# Substitutions in a minibinder against a Snodgrassella TNase-like domain-containing protein

Target sequence, possibly one domain of the full protein: MHKRQKILTNWRKILVWVAVILTIAKVWLPESIIAPLAEWTQKADSIVRSVQDLLNGKPPVRGKKWAVASKGRYSGNVDSVHDGDTVHIRDKDGHTHKVRLANIDAPEIKQAYGIASRDALKARIEGKYVDVNVVAIDQYQREVGQIILNNADINLWMVQQGYAWHYDSIAKKQQDRLGFGRYQSAQIQARQNRLGLWHNASAIAPWQFRQQQKNR

Starting binder, 92 residues: DDEIIDVIEALLKFLDEDEQAKVRKYLAKLLGENPSDEEKKKIIFDILETFADDPEEKEEVKEIREEAKKMTFPQALAFLRVLAESMLEDAQ

Co-folded model of the target and the binder:
Amino acid sequence: MHKRQKILTNWRKILVWVAVILTIAKVWLPESIIAPLAEWTQKADSIVRSVQDLLNGKPPVRGKKWAVASKGRYSGNVDSVHDGDTVHIRDKDGHTHKVRLANIDAPEIKQAYGIASRDALKARIEGKYVDVNVVAIDQYQREVGQIILNNADINLWMVQQGYAWHYDSIAKKQQDRLGFGRYQSAQIQARQNRLGLWHNASAIAPWQFRQQQKNR
Amino acid sequence: DDEIIDVIEALLKFLDEDEQAKVRKYLAKLLGENPSDEEKKKIIFDILETFADDPEEKEEVKEIREEAKKMTFPQALAFLRVLAESMLEDAQ
């Protein structure tokens, strides 16, 4: 009881500080940065108001865990890359794993940039020995996993380069808080720098593309 | 300007006297000596470590700080915004 209340009190201090920093950030950011992210100041103001309302209206509550428990780890060779977020990996025992890259969504093969996204992932990891951190098994019995090559997070790299979207609706439910922030800020930067798929200002998300295909 | 100061003062009222003094000290560093972007990042994250009371919180803040080292100052601000949004959503 006392330990729980102390933990909640500490998040109060952090939230207040971040709200203060966001309040003065308008003065610090150059116009060349702010203009491409026109909604940034509105979002920051909304967060500041939400902090004030939370602290006025109810006691602080414990936040989301910073880490998500792994369902398993293994290593293997990448046998094939099927699209920008689906690969087959052969482990040390010769078993083939179908792996869906966690927390990202790449353009579909028939979607704009889909072949380019697949080819980028293929050039990066096909034939390489990787570590896989399995975080879930999906409804299609695929391993949902993070792929690590030479201490680099390949899922994040796909977002950083504009080869895939951060799948934020799913990630809000599954991804740890630090990882979510890392992937989201990587997408913001890739979009601001017009990397990869972001050369197209009208790019649509793969989940939107799939929905449009259903409604045909 | 006057609206910014009013918002900051309203936020500080959620902190006790010692916490308010700490925030005002760090704000003075941020605003008063024209720090570089790297100095701004250092000041912003230094205070978070002082607010972390137990080993788990200290380790979490250390991880946040290590991620921010790889970022420009504008990127680090966006990162903090996303983290705060996530914390607020979990609080609801």
């Amino acid at each position: 009881m006392h330990k729980r209340q102390k933990i909640l009190t500490n998040w109060r201090k952090i939230l207040v500080w971040v709200a203060v920093i966001l309040t003065i950030a308008k003065v610090w950011l150059p116009e060349s940065i702010i203009a491409p992210l026109a909604e940034w100041t509105q979002k920051a103001d909304s967060i500041v108001r939400s902090v004030q309302d939370l602290l006025n209206g109810k006691p602080p509550v414990r936040g989301k865990k910073w880490a998500v428990a792994s369902k398993g780890r293994y290593s293997g060779n990448v046998d094939s890359v099927h699209d920008g977020d689906t690969v087959h990996i052969r482990d040390k025992d010769g078993h083939t794993h179908k792996v869906r890259l966690a927390n990202i969504d790449a353009p579909e093969i028939k979607q704009a940039y889909g072949i380019a996204s697949r080819d980028a992932l293929k050039a990066r990891i096909e034939g390489k020995y990787v570590d896989v951190n399995v975080v879930a098994i999906d409804q299609y019995q695929r391993e949902v996993g993070q792929i690590i090559l030479n201490n680099a997070d390949i899922n994040l790299w796909m977002v950083q380069q504009g080869y895939a979207w951060h799948y934020d609706s799913i990630a809000k439910k599954q991804q740890d808080r630090l990882g979510f922030g890392r992937y989201q800020s990587a997408q913001i930067q890739a979009r601001q720098n017009r990397l990869g798929l972001w050369h197209n200002a009208s790019a649509i998300a793969p989940w939107q593309f799939r929905q449009q295909q259903k409604n045909r | 300007d006057d609206e910014i100061i009013d918002v900051i003062e309203a936020l500080l009222k959620f902190l006790d006297e010692d916490e308010q003094a700490k925030v005002r000290k760090y704000l003075a560093k941020l605003l008063g000596e024209n720090p570089s972007d790297e100095e701004k990042k250092k000041i912003i994250f230094d205070i978070l470590e002082t607010f972390a009371d137990d080993p788990e919180e200290k380790e979490e803040v250390k991880e946040i700080r290590e991620e921010a080292k790889k970022m420009t100052f504008p990127q680090a601000l966006a990162f903090l915004r996303v983290l705060a949004e996530s914390m607020l959503e979990d609080a609801q």

The helical binder starts against a largely hydrophobic stretch of the target, from Trp11 to Leu29, and a helix carrying Arg177, Arg182 and Gln189. Every structure and binding effect described here is predicted by computation, not measured. Each variant makes substitutions in the binder and is compared with the best design so far.

1. What happens with Glu67 to Gln and Gln92 to Trp? Glu67 forms a salt bridge with target Arg182, while Gln92 has no steady partner. Prediction: Computed binding goes down sharply, and the variant cannot be placed reliably on the target. Either the lost charge pair or the bulky new end residue could be responsible.

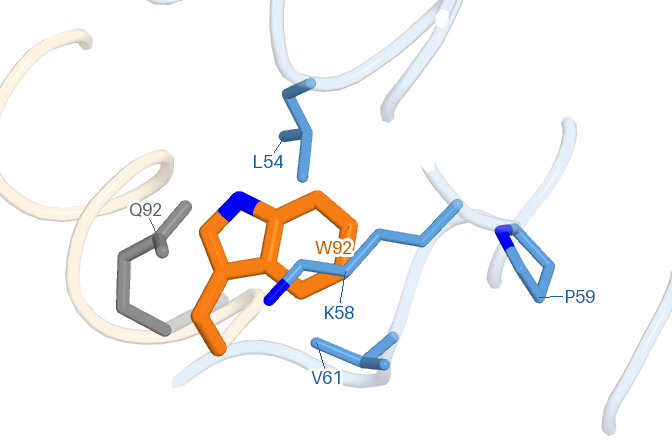
Gln92 to Trp, overlaid on the earlier pose near target Leu54 and Lys58, with the old side chain gray, the new one orange and target residues blue. In every panel, a dashed line is a polar contact in that particular model; the text goes by what most predictions agree on, which may be fewer bonds.

2. How do Ile64 to Glu and Leu88 to Asn fare? Ile64 rests on target Trp66, and Leu88 on target Ile47, Ser50 and Val51. Prediction: The pair is computed to be strongly unfavorable, with no dependable bound structure. Both substitutions put polar groups against mostly nonpolar surfaces, where shedding water is probably costly.

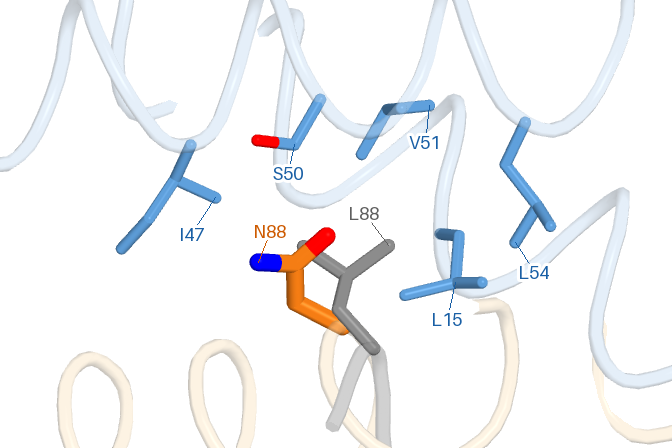
Leu88 to Asn, overlaid on the earlier pose beside target Ile47, Ser50 and Val51.

3. What do Ile44 to Met and Arg81 to Leu do? Ile44 touches target Ile21 and has a backbone hydrogen bond with Trp17. Arg81 lies against target Leu22, Trp40, Lys43 and Ile47. Prediction: The variant is predicted to bind more weakly, and its placement is uncertain. Leucine may lack arginine's reach, or flexible methionine may fit less well than isoleucine.

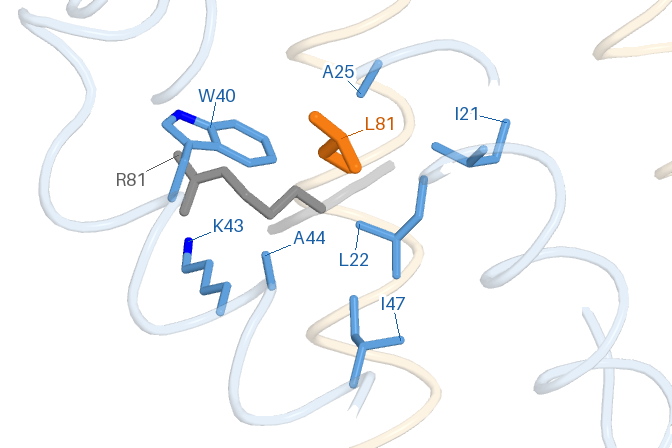
Arg81 to Leu near target Leu22, Trp40 and Lys43.

4. What follows from Phe51 to Leu and Gln75 to Glu? Phe51 contacts target Lys13, partly through a backbone hydrogen bond, and Gln75 hydrogen-bonds to target Gln189. Prediction: This is a predicted loss. The new contacts are unresolved, so both the missing aromatic ring and the added negative charge remain possible causes.

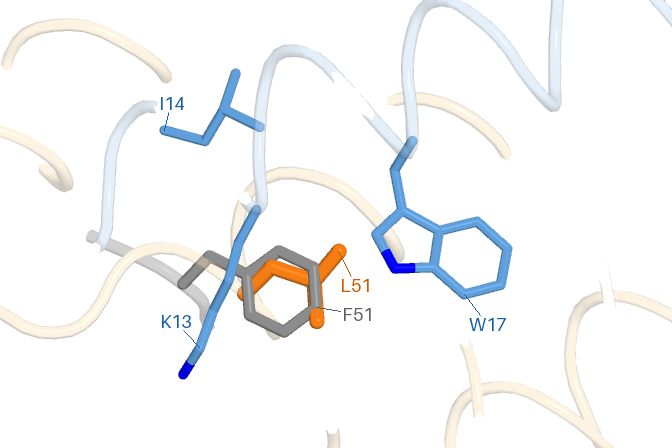
Phe51 to Leu beside target Lys13, Ile14 and Trp17.

5. How does binding respond to Ile8 to Tyr and Glu57 to Asp? Ile8 touches target Val20, and Glu57 hydrogen-bonds to target Asn10. Prediction: Computed binding goes down steeply, leaving no trustworthy pose. Tyrosine may crowd the target helix, and the shorter aspartate may fall short of its partner.

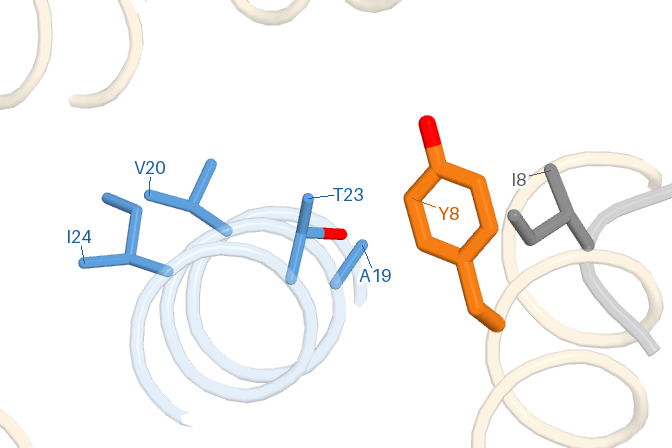
Ile8 to Tyr near target Val20, Thr23 and Ile24.

6. What does Glu19 to Lys do alone? Glu19 forms salt bridges with target Arg12 and Lys13. Prediction: The substitution is computed to be unfavorable. No clear arrangement emerges, but reversing the charge probably turns attraction to these basic residues into repulsion.

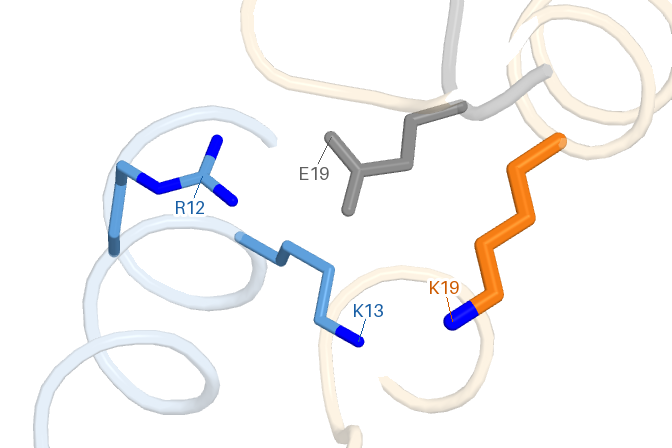
Glu19 to Lys, overlaid on the earlier pose beside target Arg12 and Lys13.

7. What about Ala84 to Asp with Met87 to Gln? Ala84 grazes target Leu15, Val18 and Ile47, while Met87 sits among target Trp11, Leu15, Trp66 and Arg177. Prediction: The predicted loss is large, and the complex is poorly defined. This mostly hydrophobic patch likely offers little compensation for burying charged or polar groups. The starting binder remains the best design so far.

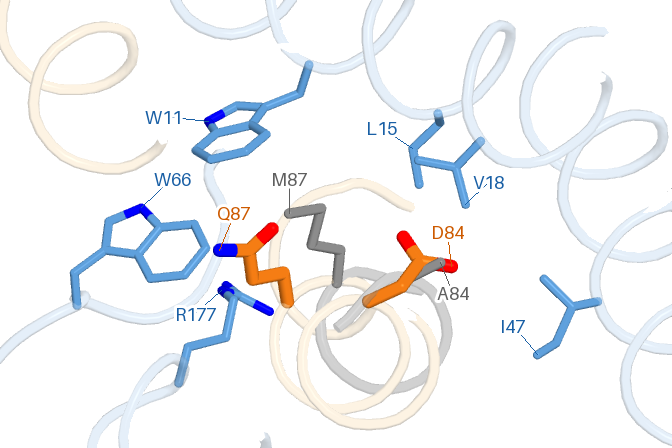
Ala84 to Asp and Met87 to Gln, overlaid on the earlier pose near target Trp11, Leu15 and Val18.

8. What comes of Leu11 to Gly and Arg24 to Val? Leu11 contacts target Ala19, Val20, Val48 and Gln52, whereas Arg24 has no lasting target contact. Prediction: The variant is predicted to bind much more tightly, and both substitutions are carried forward. Gly11 makes a backbone hydrogen bond with target Trp17, and Val24 stays off the interface. Binder Glu3 gains a salt bridge to target Lys26, although binder Glu19 and Asp53 lose theirs to target Arg12 and Lys13, respectively. Removing the leucine side chain may let the helices settle closer, but a contribution from Val24 cannot be excluded.

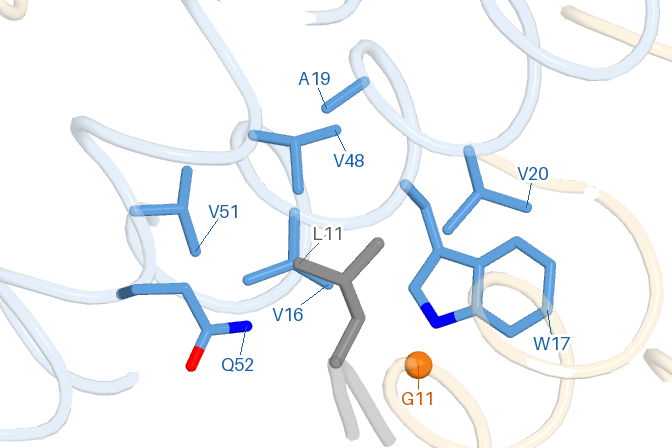
Leu11 to Gly near target Trp17, Ala19 and Val20.

9. How does Arg81 to Lys fare? Arg81 now lies against target Leu22 and Trp40. Prediction: Computed binding goes down sharply. Lys81 keeps those partners and adds target Leu37, so local contacts do not explain the result. Elsewhere, binder Gln75 loses hydrogen bonds to target Ser185 and Gln189. Positive charge alone seems insufficient, and arginine's length and flat guanidinium group may matter.

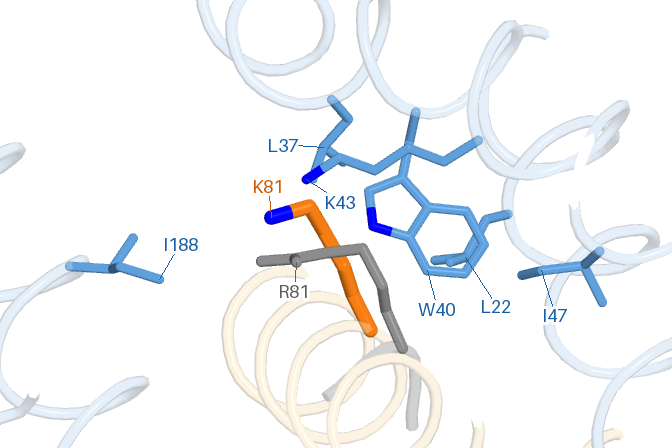
Arg81 to Lys among target Leu22, Leu37 and Trp40.

10. What happens with Arg81 to Thr and Leu88 to Met? Arg81 touches target Leu22 and Trp40, and Leu88 now touches target Leu15 and Ile47. Prediction: The pair is computed to be strongly unfavorable. Thr81 retains only target Trp40, while Met88 trades target Ile47 for Leu54. The effects cannot be separated, but the losses with leucine, lysine and threonine all fit a preference for arginine at position 81.

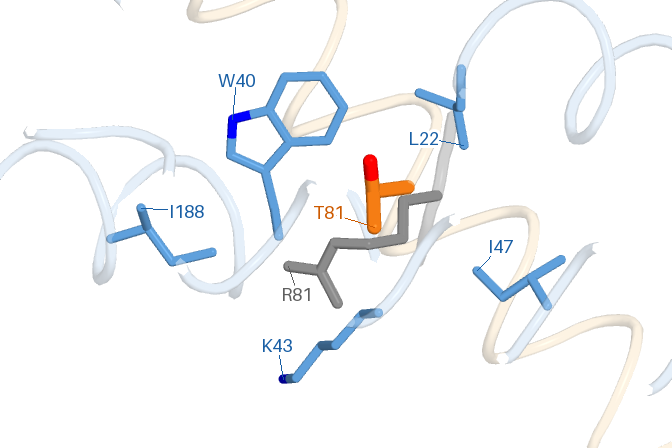
Arg81 to Thr near target Leu22 and Trp40.

11. What do Glu57 to Gln and Ala84 to Leu do? Glu57 hydrogen-bonds to target Asn10, and Ala84 only brushes target Leu15, Val18 and Ile47. Prediction: Computed binding goes up, and both substitutions are kept. Gln57 holds on to target Asn10, hydrogen-bonds to the backbone of Ile7 and touches Trp11. Leu84 nestles among target Leu15, Val18, Ala19 and Trp40. Leucine plausibly fills a hydrophobic space ill suited to aspartate, while glutamine can donate a hydrogen bond that a carboxylate cannot. Either or both may help.

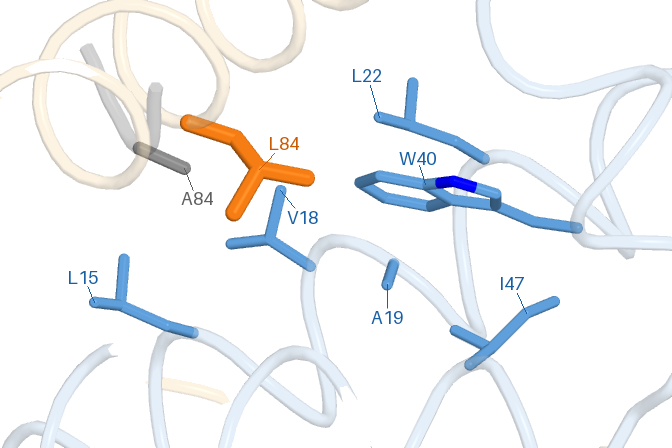
Ala84 to Leu among target Leu15, Val18, Ala19 and Trp40.

12. What is the effect of Thr72 to Pro? Thr72, in the loop before the binder's fifth helix, hydrogen-bonds to target Gln189. Prediction: The substitution is computed to be favorable and is carried forward. Pro72 only grazes Gln189, and binder Glu60 and Ile64 lose contact with target Arg62 and Trp66, respectively. Contacts do not account for the gain, though proline may stiffen the loop in a useful shape.

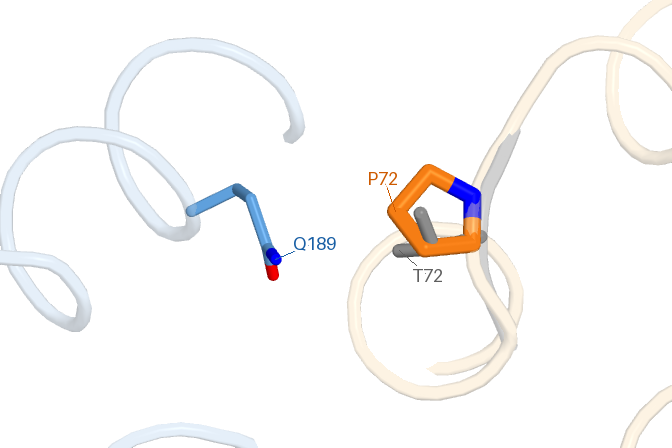
Thr72 to Pro beside target Gln189.

13. How do Phe51 to Tyr and Pro74 to His fare? Phe51 lies against target Lys13, Ile14 and Trp17, with a backbone hydrogen bond to Asn10. Pro74 touches target Leu29 and Ile33. Prediction: The variant is predicted to bind much more weakly. His74 keeps the same partners, but Tyr51 loses target Asn10 and Ile14, and binder Gly11 loses its bond to target Trp17. The added hydroxyl may disturb a close fit, or removing proline may loosen the start of the helix.

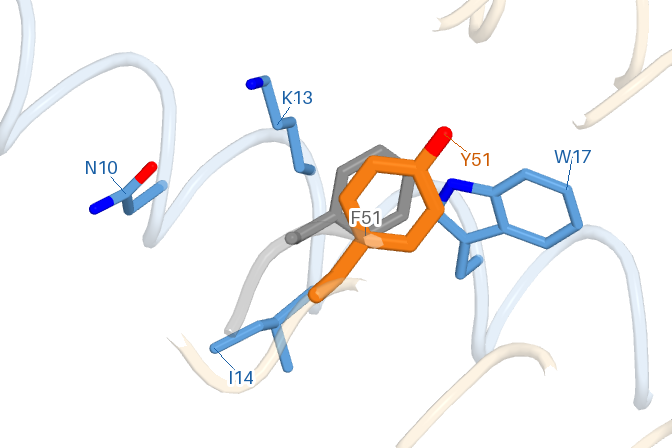
Phe51 to Tyr near target Asn10, Lys13, Ile14 and Trp17.

14. What does Asp54 to Glu do? Asp54, in a binder loop, forms a salt bridge with target Lys3 and touches Ile7. Prediction: Computed binding is essentially unchanged, and Asp54 stays. Glu54 pairs with target Lys6 instead, suggesting that either acid can find a lysine here.

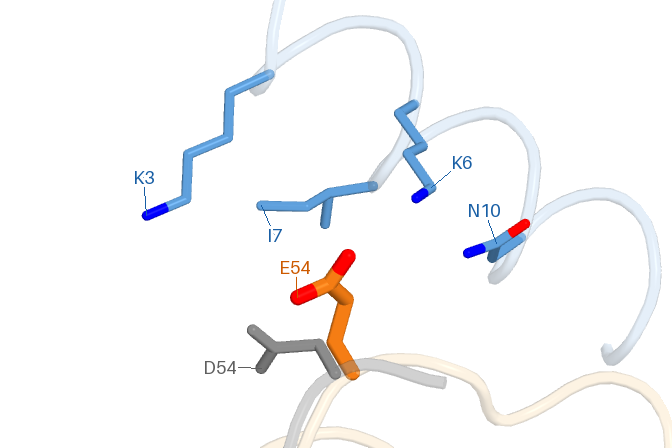
Asp54 to Glu near target Lys3, Lys6 and Ile7.

15. What follows from Leu12 to Val and Phe79 to Tyr? Leu12 touches target Trp17, and Phe79 covers target Gly181 and Arg182. Prediction: The result is a large predicted loss. Both new residues keep those partners, leaving the cause unclear. Binder Phe51, Asp53 and Asp54 lose contacts with target Asn10, Lys6 and Ile7, respectively, so small shape changes may spread across the interface.

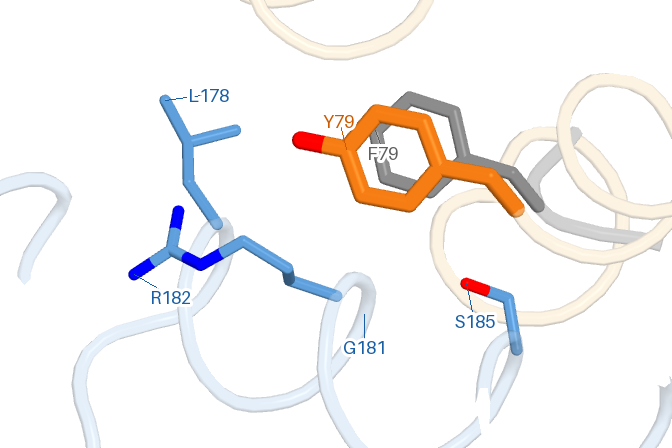
Phe79 to Tyr beside target Gly181 and Arg182.

16. What happens with Glu3 to Leu and Leu27 to Tyr? Glu3 forms a salt bridge with target Lys26, and Leu27 rests on target Trp17. Prediction: Computed binding goes down greatly, and the binder shifts position. Leu3 only skims target Ala44, while Tyr27 hydrogen-bonds to the target backbone at Ala19 and Val20. Binder Gly11 loses its bond to target Trp17. The missing charge pair or the larger ring may push the helices out of alignment.

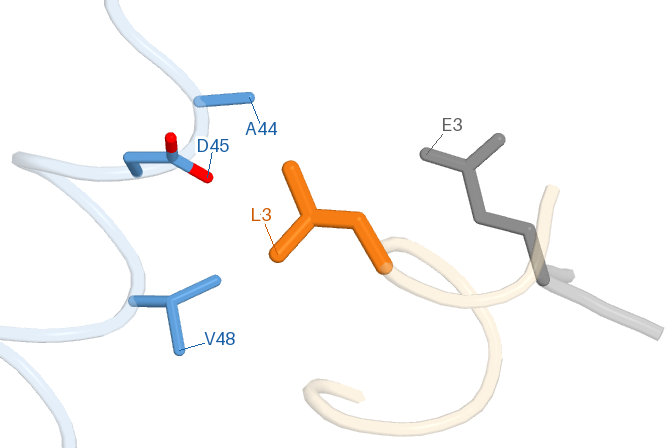
Glu3 to Leu near target Ala44, Asp45 and Val48, with the earlier binder overlaid on the new pose.

The best design overall is variant 12, which carries Leu11 to Gly, Arg24 to Val, Glu57 to Gln, Thr72 to Pro and Ala84 to Leu. It is predicted to bind much more tightly than the starting binder, with a confidently modelled interface.

Final sequence: DDEIIDVIEAGLKFLDEDEQAKVVKYLAKLLGENPSDEEKKKIIFDILETFADDPEQKEEVKEIREEAKKMPFPQALAFLRVLLESMLEDAQ

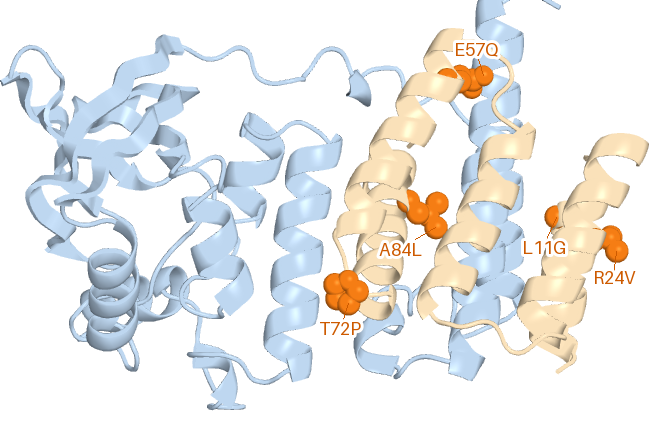
The final complex, with the target pale blue, the binder pale orange and side chains that differ from the start as orange spheres.

Against this target, the predictions favor a close hydrophobic fit along the helix bearing Trp17. Binder Leu12, Leu27 and Phe51 help surround that ring, with glycine at position 11 apparently leaving room. Nonpolar side chains at binder positions 84, 87 and 88 cover target Trp11, Leu15, Val18 and Trp40. Arginine is favored at 81, proline at loop position 72, and Phe79 and Gln75 meet the target helix running through Arg182 and Gln189.

Around this core, the predictions favor an amide at binder position 57 and acids facing the target's basic residues, as at 3, 19, 54 and 67. The clearest things to avoid, each tested alone, are lysine at 19 and lysine at 81. Paired substitutions also caution against polar groups on the hydrophobic face and tyrosine at 8, 27, 51 or 79.